Side-chain changes in a minibinder against a hemerythrin domain-containing protein

The site on this hemerythrin domain-containing protein from Bacillota poses a mixed chemical problem. Its helices present a nonpolar patch bordered by charged side chains, mostly acidic, and a binder must cover the patch without leaving buried charges unpaired. Everything said here about structure and binding comes from computed predictions, not measurements.

Target sequence: MDVLQEIKKEHDEFRTLIKKIEDAKGSQKKELFEELYAKLIGHHESEEHVLFTDVKRKSDEKGKDVVMEMIEEHSLAAYQFSVIQKTAIDNETWDAKFSVLKEVLTHHMDEEESELFKQAKKVLDKEE

Starting binder, 94 residues: NDDDEDERRRLIRPLNRLRFALLFAISARGGSADEEGAARARKFIDENPDRARELEEAIDSGRLTPESIEGLSMDELAAATQLATDRIAELEAQ

Here is the predicted structure of the unmutated complex.
Amino acid sequence: MDVLQEIKKEHDEFRTLIKKIEDAKGSQKKELFEELYAKLIGHHESEEHVLFTDVKRKSDEKGKDVVMEMIEEHSLAAYQFSVIQKTAIDNETWDAKFSVLKEVLTHHMDEEESELFKQAKKVLDKEE
Amino acid sequence: NDDDEDERRRLIRPLNRLRFALLFAISARGGSADEEGAARARKFIDENPDRARELEEAIDSGRLTPESIEGLSMDELAAATQLATDRIAELEAQ
């Protein structure tokens, strides 16, 4: 299923970008963070409008719950993005706030690649 | 097998919700989720076994909620985060 491979490829790009942000300093760190934000917002909106909608519609209660959990985790990430965006890059807490965002995103991408992909393969393959 | 996986997931989901609430509380106080934070949490757990047991029991019983974490110290938030993480890992290994 090509859509899942594309999502995984994008997730790996996000994992790489997260490492770059952790290693960067000053304005470069801020620029990389804004790049992550812009790309991730588009990625999440695409997932919610297309993939998650289709999987939720075609799934039993278990699959619907998995989709709703993924959407909730998108909201948790968005919350932490807003916290970081209001924090000056030279504030001593910036890196700590980013480490929490990294944990939310890493957990989300891992769960999506295991549990949501499993459910998507189950219900979308039936349509083909 | 699917029933066992469903039951494990039912136990893990509230632990993850608690873990994220704890992380956001840590973040609000300027703490982090990195390896230094984890080491500090384990040091607190080792040095305060009675308090760690109280936190562990509260986690397992569902009494530790977003409202009850407001009163925890930074060390207690970090310890609770590590204890919840350890419990999730234990459940996943079954």

The starting design lays its first helix across the site, and the following loop lies near target Ala96 and Ser99. Each step alters the binder and is compared with the baseline, the best design so far. Changes are carried forward only when they yield a new baseline. The contact partners named are always target residues.

Step 1. R9F+L23F places aromatic rings at two positions in the first helix. Binder Arg9 forms salt bridges with Glu111 and Glu115, and Leu23 rests against Glu103. The variant is predicted to bind much more weakly and has no reliable docked arrangement. Phenylalanine cannot pair with a carboxylate, so lost charge pairing is a plausible cause, although added bulk at position 23 may contribute.

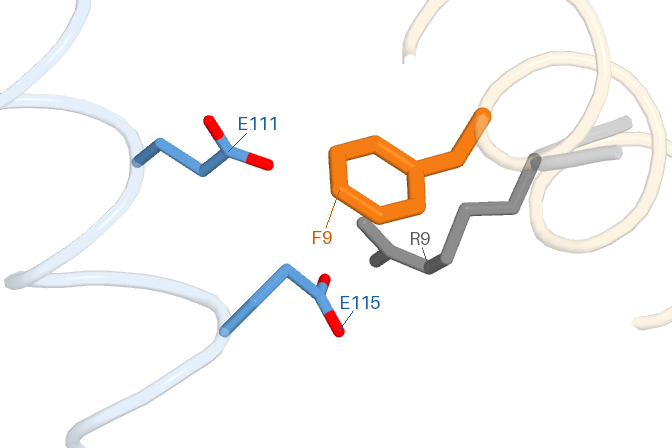
R9F near target Glu111 and Glu115, with the old side chain in gray, the new one in orange and target residues in blue. Throughout, dashed lines are the polar contacts of just the one model drawn; some don't hold up in repeat predictions, and the text doesn't count them.

Step 2. N16A+F20T shortens binder Asn16, which grazes His107, and Phe20, which lies against Leu76, Val104 and His107. Predicted binding is far weaker, and the binder's placement is uncertain. Threonine, being small and partly polar, probably leaves uncovered much of the surface that the ring buries.

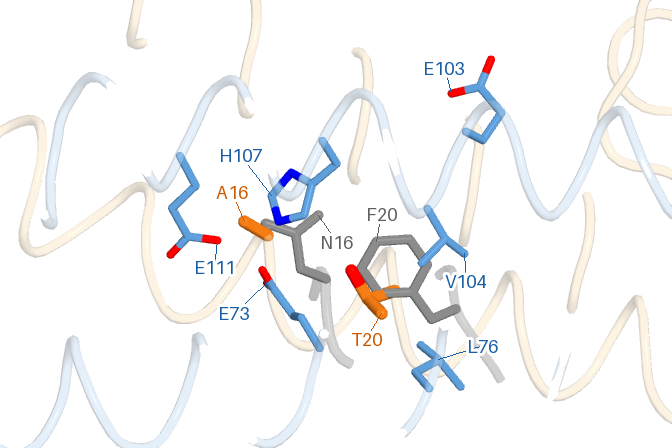
F20T and N16A with target Leu76, Val104, His107 and Glu111.

Step 3. D6E+F20Y lengthens binder Asp6, the salt-bridge partner of Lys62, and adds a hydroxyl to the ring that contacts Leu76, Val104 and His107. Conservative as both changes are, the calculation strongly disfavors the pair and yields no dependable complex. The hydroxyl may be crowded or poorly solvated, but the effect of the longer acid cannot be separated from it.

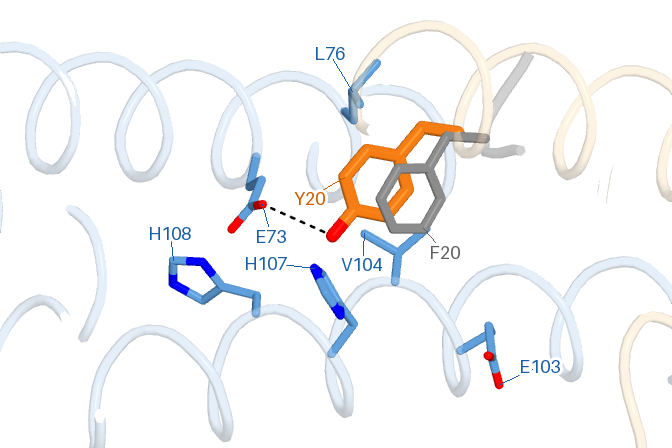
F20Y among target Glu73, Leu76, Val104, His107 and His108.

Step 4. N16R+E67D replaces binder Asn16, in marginal contact with His107, and Glu67, which lies in the fourth helix and has no consistent partner. The variant is expected to be a weaker binder. Arg16 lies against His107 and forms a salt bridge with Glu111, binder Arg19 packs against Glu103, and Asp67 stays clear of the target. These apparently useful contacts do not explain the result.

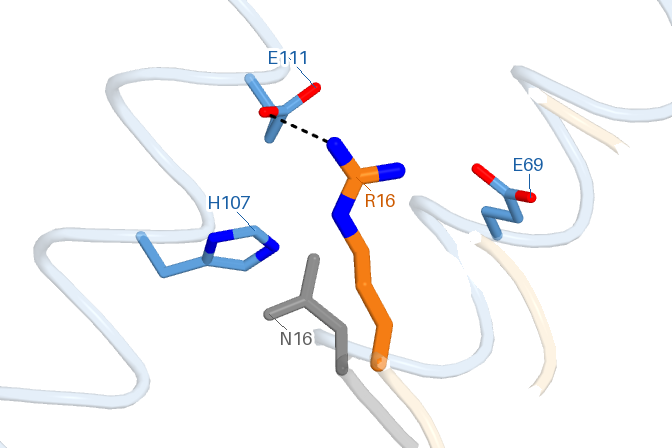
N16R with target Glu69, His107 and Glu111.

Step 5. L23A+S32L trims binder Leu23, which contacts Glu103, and enlarges Ser32, a loop residue touching Ala96. This design is predicted to bind far more weakly, with no well-defined position on the target. Alanine may leave a gap over Glu103, while leucine may be too large for the space beside the loop.

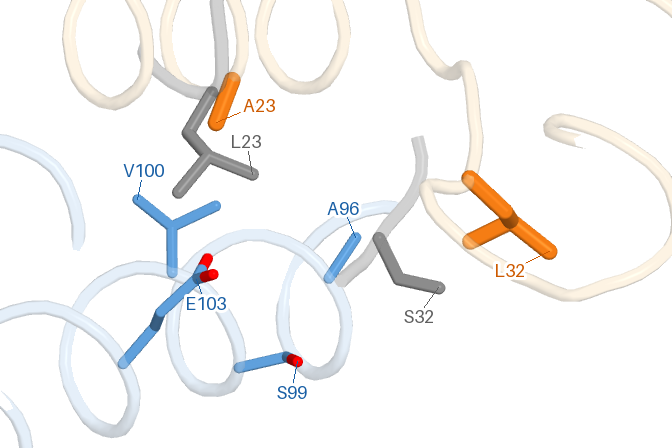
S32L and L23A with target Ala96, Ser99, Val100 and Glu103.

Step 6. F20T+S32K removes the binder's ring from Leu76, Val104 and His107 and puts lysine in place of the serine beside Ala96. Predicted binding is much weaker, and no trustworthy complex emerges. The recurrence with a different accompanying change points toward F20T, though lysine could also crowd the loop.

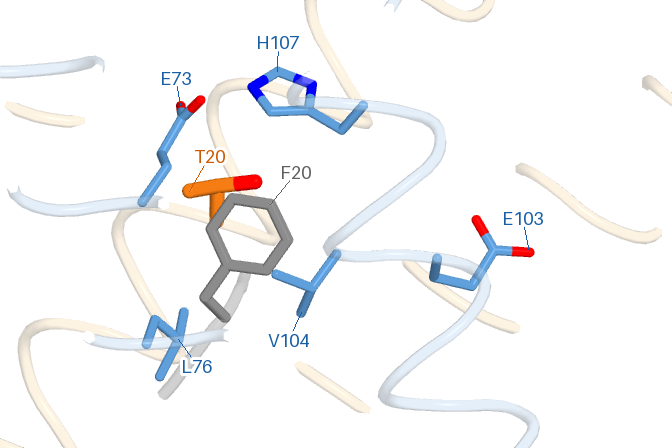
F20T beside target Leu76, Glu103, Val104 and His107.

Step 7. R9M+S27T alters binder Arg9, paired with Glu111 and Glu115, and Ser27, which hydrogen-bonds to Gln80 and touches Val100. The pair is heavily disfavored by the calculation, and the binder shifts. Met9 only brushes Glu111, while Thr27 lies against Ala96 and Lys97 instead. Binder Leu23 moves from Glu103 to Val100, Phe20 gains Glu103, and the loop loses its contacts with Ala96 and Ser99. The missing salt bridges and hydrogen bonds may together have held the helix in register.

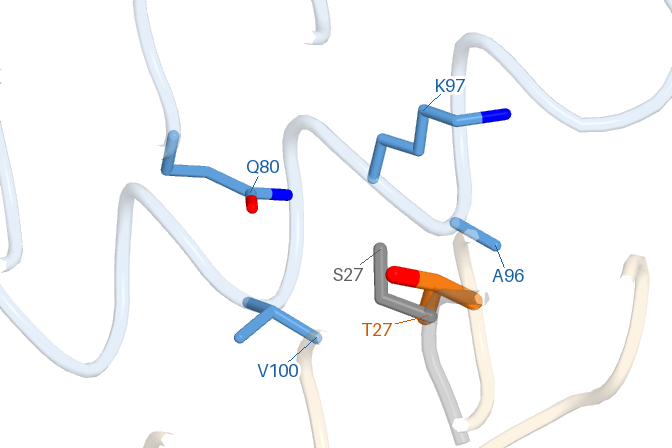
S27T with target Gln80, Ala96, Lys97 and Val100.

Step 8. E5A+G30Q replaces binder Glu5, which pairs with Lys118 but sits near the like-charged Glu115, and the loop residue Gly30, which skims Thr93 and Ala96. The variant is predicted to bind more weakly. Ala5 has no lasting contact, Gln30 rests on Thr93, and binder Phe20 reaches Glu103. However, binder Ser27 leaves Val100, Ser32 leaves Ala96, and Ala33 loses its hydrogen bond to Ser99. Glutamine may displace the loop, and alanine gives up a salt bridge along with the repulsion.

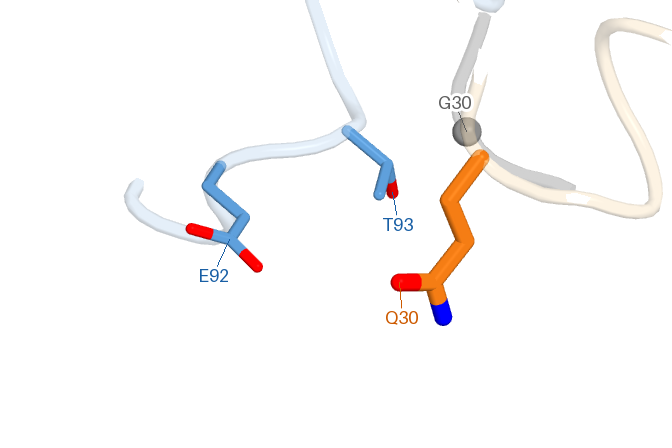
G30Q beside target Glu92 and Thr93.

Step 9. F20M+A33I substitutes a flexible chain for the binder's ring on Leu76, Val104 and His107, and enlarges Ala33, whose backbone hydrogen-bonds to Ser99. A much weaker binder is expected, and its docking is unresolved. Hydrophobicity alone may not replace the flat shape of phenylalanine, although a branched residue could also distort the loop.

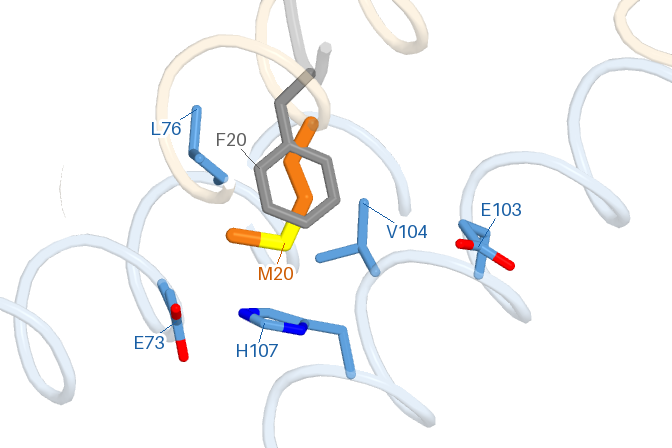
F20M among target Leu76, Glu103, Val104 and His107.

Step 10. R9V+R19L makes two binder arginines nonpolar: Arg9, paired with Glu111 and Glu115, and Arg19, paired with Glu103. The calculation disfavors this by a wide margin and settles on no credible pose. The likely cost is that the acidic border loses its compensating charges.

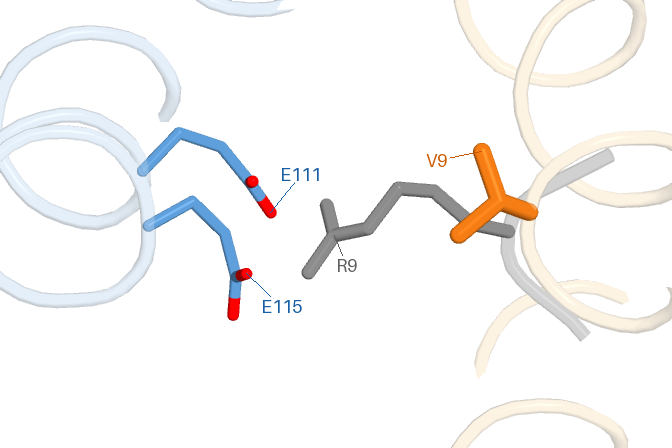
R9V overlaid on the baseline pose, with target Glu111 and Glu115.

Step 11. E5A+R19M removes binder Glu5, close to Lys118 and Glu115, and Arg19, the partner of Glu103. Predicted binding is far weaker, with the binding mode left uncertain. E5A accompanied a smaller loss in step 8, which suggests that R19M contributes here, perhaps because methionine offers length without charge.

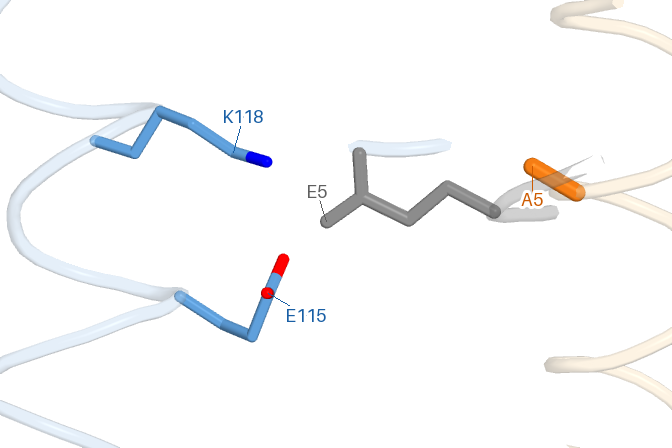
E5A with target Glu115 and Lys118.

Step 12. S32G+A33P alters the binder loop, where Ser32 touches Ala96 and the backbone of Ala33 hydrogen-bonds to Ser99. The variant is predicted to bind more tightly and becomes the baseline. Gly32 lightly touches Ala96, Ser99 and Val100, Pro33 rests on Ser99 and Val100 without the hydrogen bond, and binder Phe20 extends its contact to Glu103. Glycine's small size and backbone freedom may let the loop settle, but neither change is tested alone.

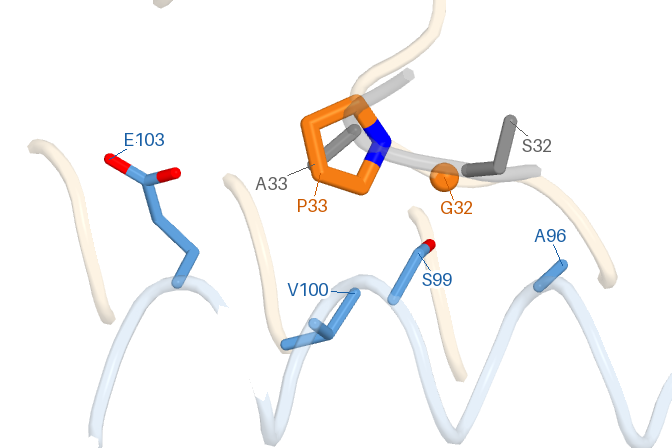
A33P and S32G with target Ala96, Ser99, Val100 and Glu103.

Step 13. R19T+P33F replaces binder Arg19, paired with Glu103, and Pro33, seated on Ser99 and Val100. This design is expected to be a weaker binder, so the baseline stands. Thr19 has no stable partner, while Phe33 hydrogen-bonds to Ser99 through its backbone and lies against Glu103. Binder Arg13 gains a salt bridge with Asp65 and Asn16 a hydrogen bond with Glu69, but binder Arg9, Phe20 and Phe24 lose packing against Glu115, Glu103 and Val100, respectively. Exchanging a countercharge for a ring beside Glu103 may unsettle the helix.

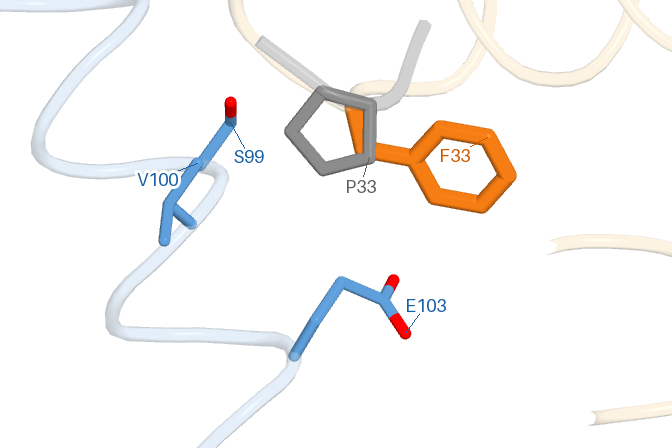
P33F with target Ser99, Val100 and Glu103.

Step 14. R13S+F20T shortens binder Arg13, which forms a salt bridge with Glu69, and Phe20, now in contact with Leu76, Glu103, Val104 and His107. The variant is predicted to bind much more weakly and cannot be placed with confidence. Losing both a charge pair and nonpolar coverage probably leaves the helix poorly anchored.

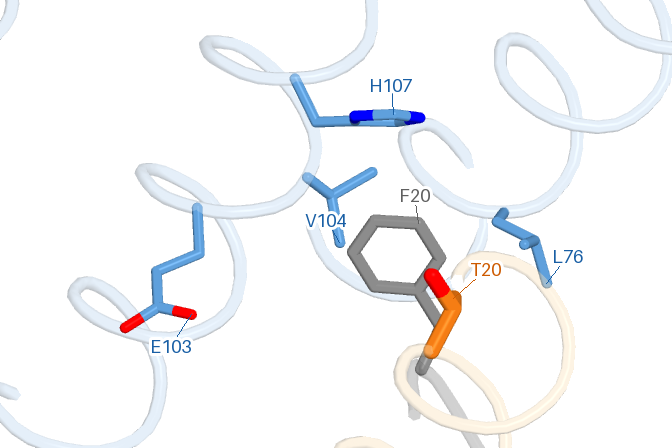
F20T with target Leu76, Glu103, Val104 and His107.

Step 15. F20V+L23M keeps both binder positions nonpolar, replacing the ring on Leu76, Glu103, Val104 and His107 and the leucine on Glu103. Predicted binding is far weaker, and no convincing arrangement is found. Valine probably lacks the ring's reach and has a low helix propensity, while the role of methionine remains unclear.

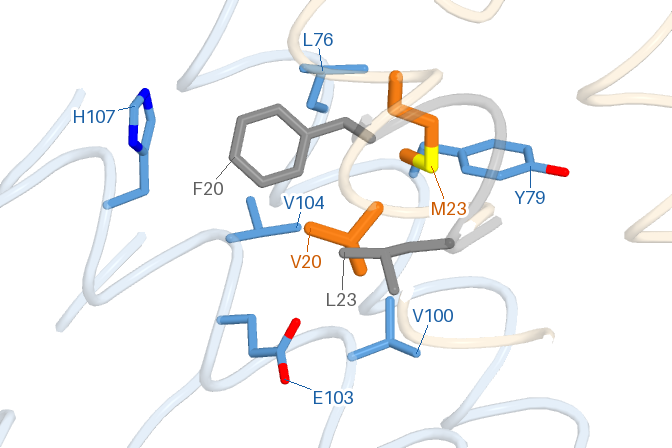
F20V and L23M with target Leu76, Val100, Glu103, Val104 and His107.

Step 16. L23R+F24V alters binder Leu23, against Glu103, and Phe24, which spans Leu76, Tyr79, Gln80, Val100 and Val104. The calculation strongly disfavors the combination. Arg23 forms a salt bridge with Glu103, but Val24 reaches only Leu76 and Tyr79. Farther along the helix, binder Asp6 loses packing against Lys62, and Arg9 loses a salt bridge with Glu69 and packing against Glu115. An added charge pair apparently cannot make up for reduced coverage of the nonpolar patch.

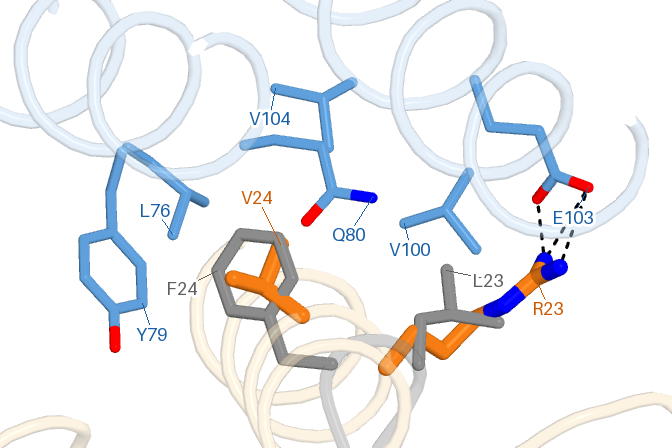
F24V and L23R with target Leu76, Tyr79, Gln80, Val100, Glu103 and Val104.

Step 17. L23K+G31D introduces charges at binder Leu23, on Glu103, and at Gly31, which just reaches Ala96 and Val100. The result is expected to be a far weaker binder, with no secure pose. Aspartate would be costly to bury against these nonpolar residues, and lysine may not reproduce the packing of leucine.

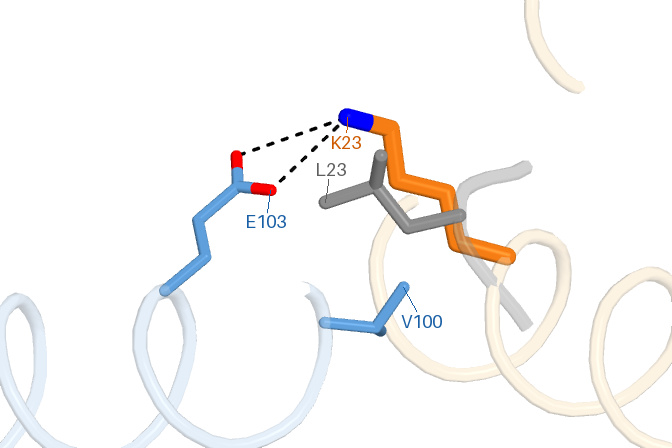
L23K with target Val100 and Glu103.

Step 18. P33A+S61E restores alanine in place of binder Pro33, which lies on Ser99 and Val100, and replaces Ser61, a third-helix residue with no regular target contact. The pair is favored by the calculation and becomes the baseline. Ala33 regains the backbone hydrogen bond to Ser99 while keeping contact with Val100, and Glu61 remains outside the interface. Unlike proline, alanine has a backbone NH available for hydrogen bonding, which may explain the gain, although Glu61 could act indirectly.

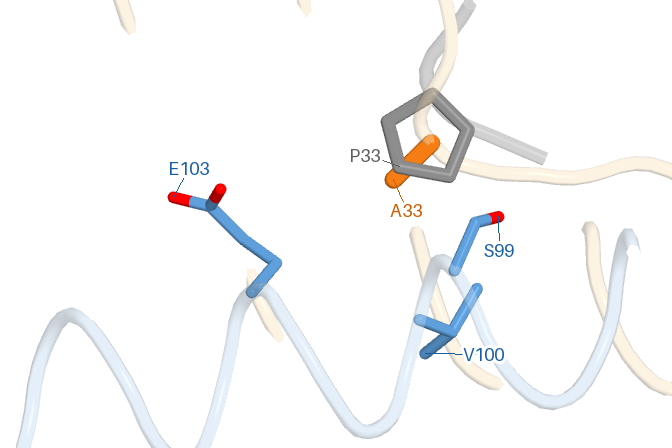
P33A with target Ser99, Val100 and Glu103.

The best design overall is that of step 18, which differs from the start by S32G+S61E. It is predicted to bind much more tightly than the starting design, and its interface is modelled with confidence.

Final binder: NDDDEDERRRLIRPLNRLRFALLFAISARGGGADEEGAARARKFIDENPDRARELEEAIDEGRLTPESIEGLSMDELAAATQLATDRIAELEAQ

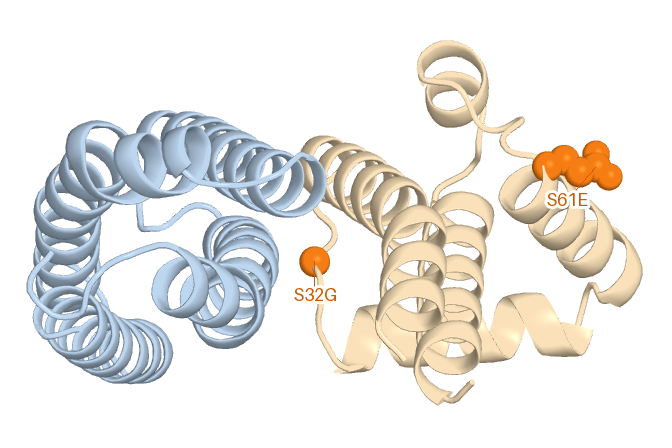
The whole final complex, with the target in pale blue, the binder in pale orange and side chains that differ from the start as orange spheres.

Because the changes come in pairs, preferences at single positions are inferences. The predictions favor a helix with phenylalanines at binder positions 20 and 24, covering target Leu76, Tyr79, Val100, Val104 and His107. Beside them, binder Leu23 rests on Glu103 and a small polar Ser27 hydrogen-bonds to Gln80. Complementary charges surround this core: binder Arg9 pairs with Glu115, Arg13 and Arg17 with Glu72, Arg19 with Glu103, and Asp6 with Lys62. In the loop, the predictions favor glycines at binder positions 30 to 32, followed by an alanine that touches Val100 and hydrogen-bonds to Ser99 through its backbone. They argue against shrinking either phenylalanine, replacing Leu23, neutralizing the interface arginines, crowding the loop, or accepting a new salt bridge at the expense of nonpolar packing.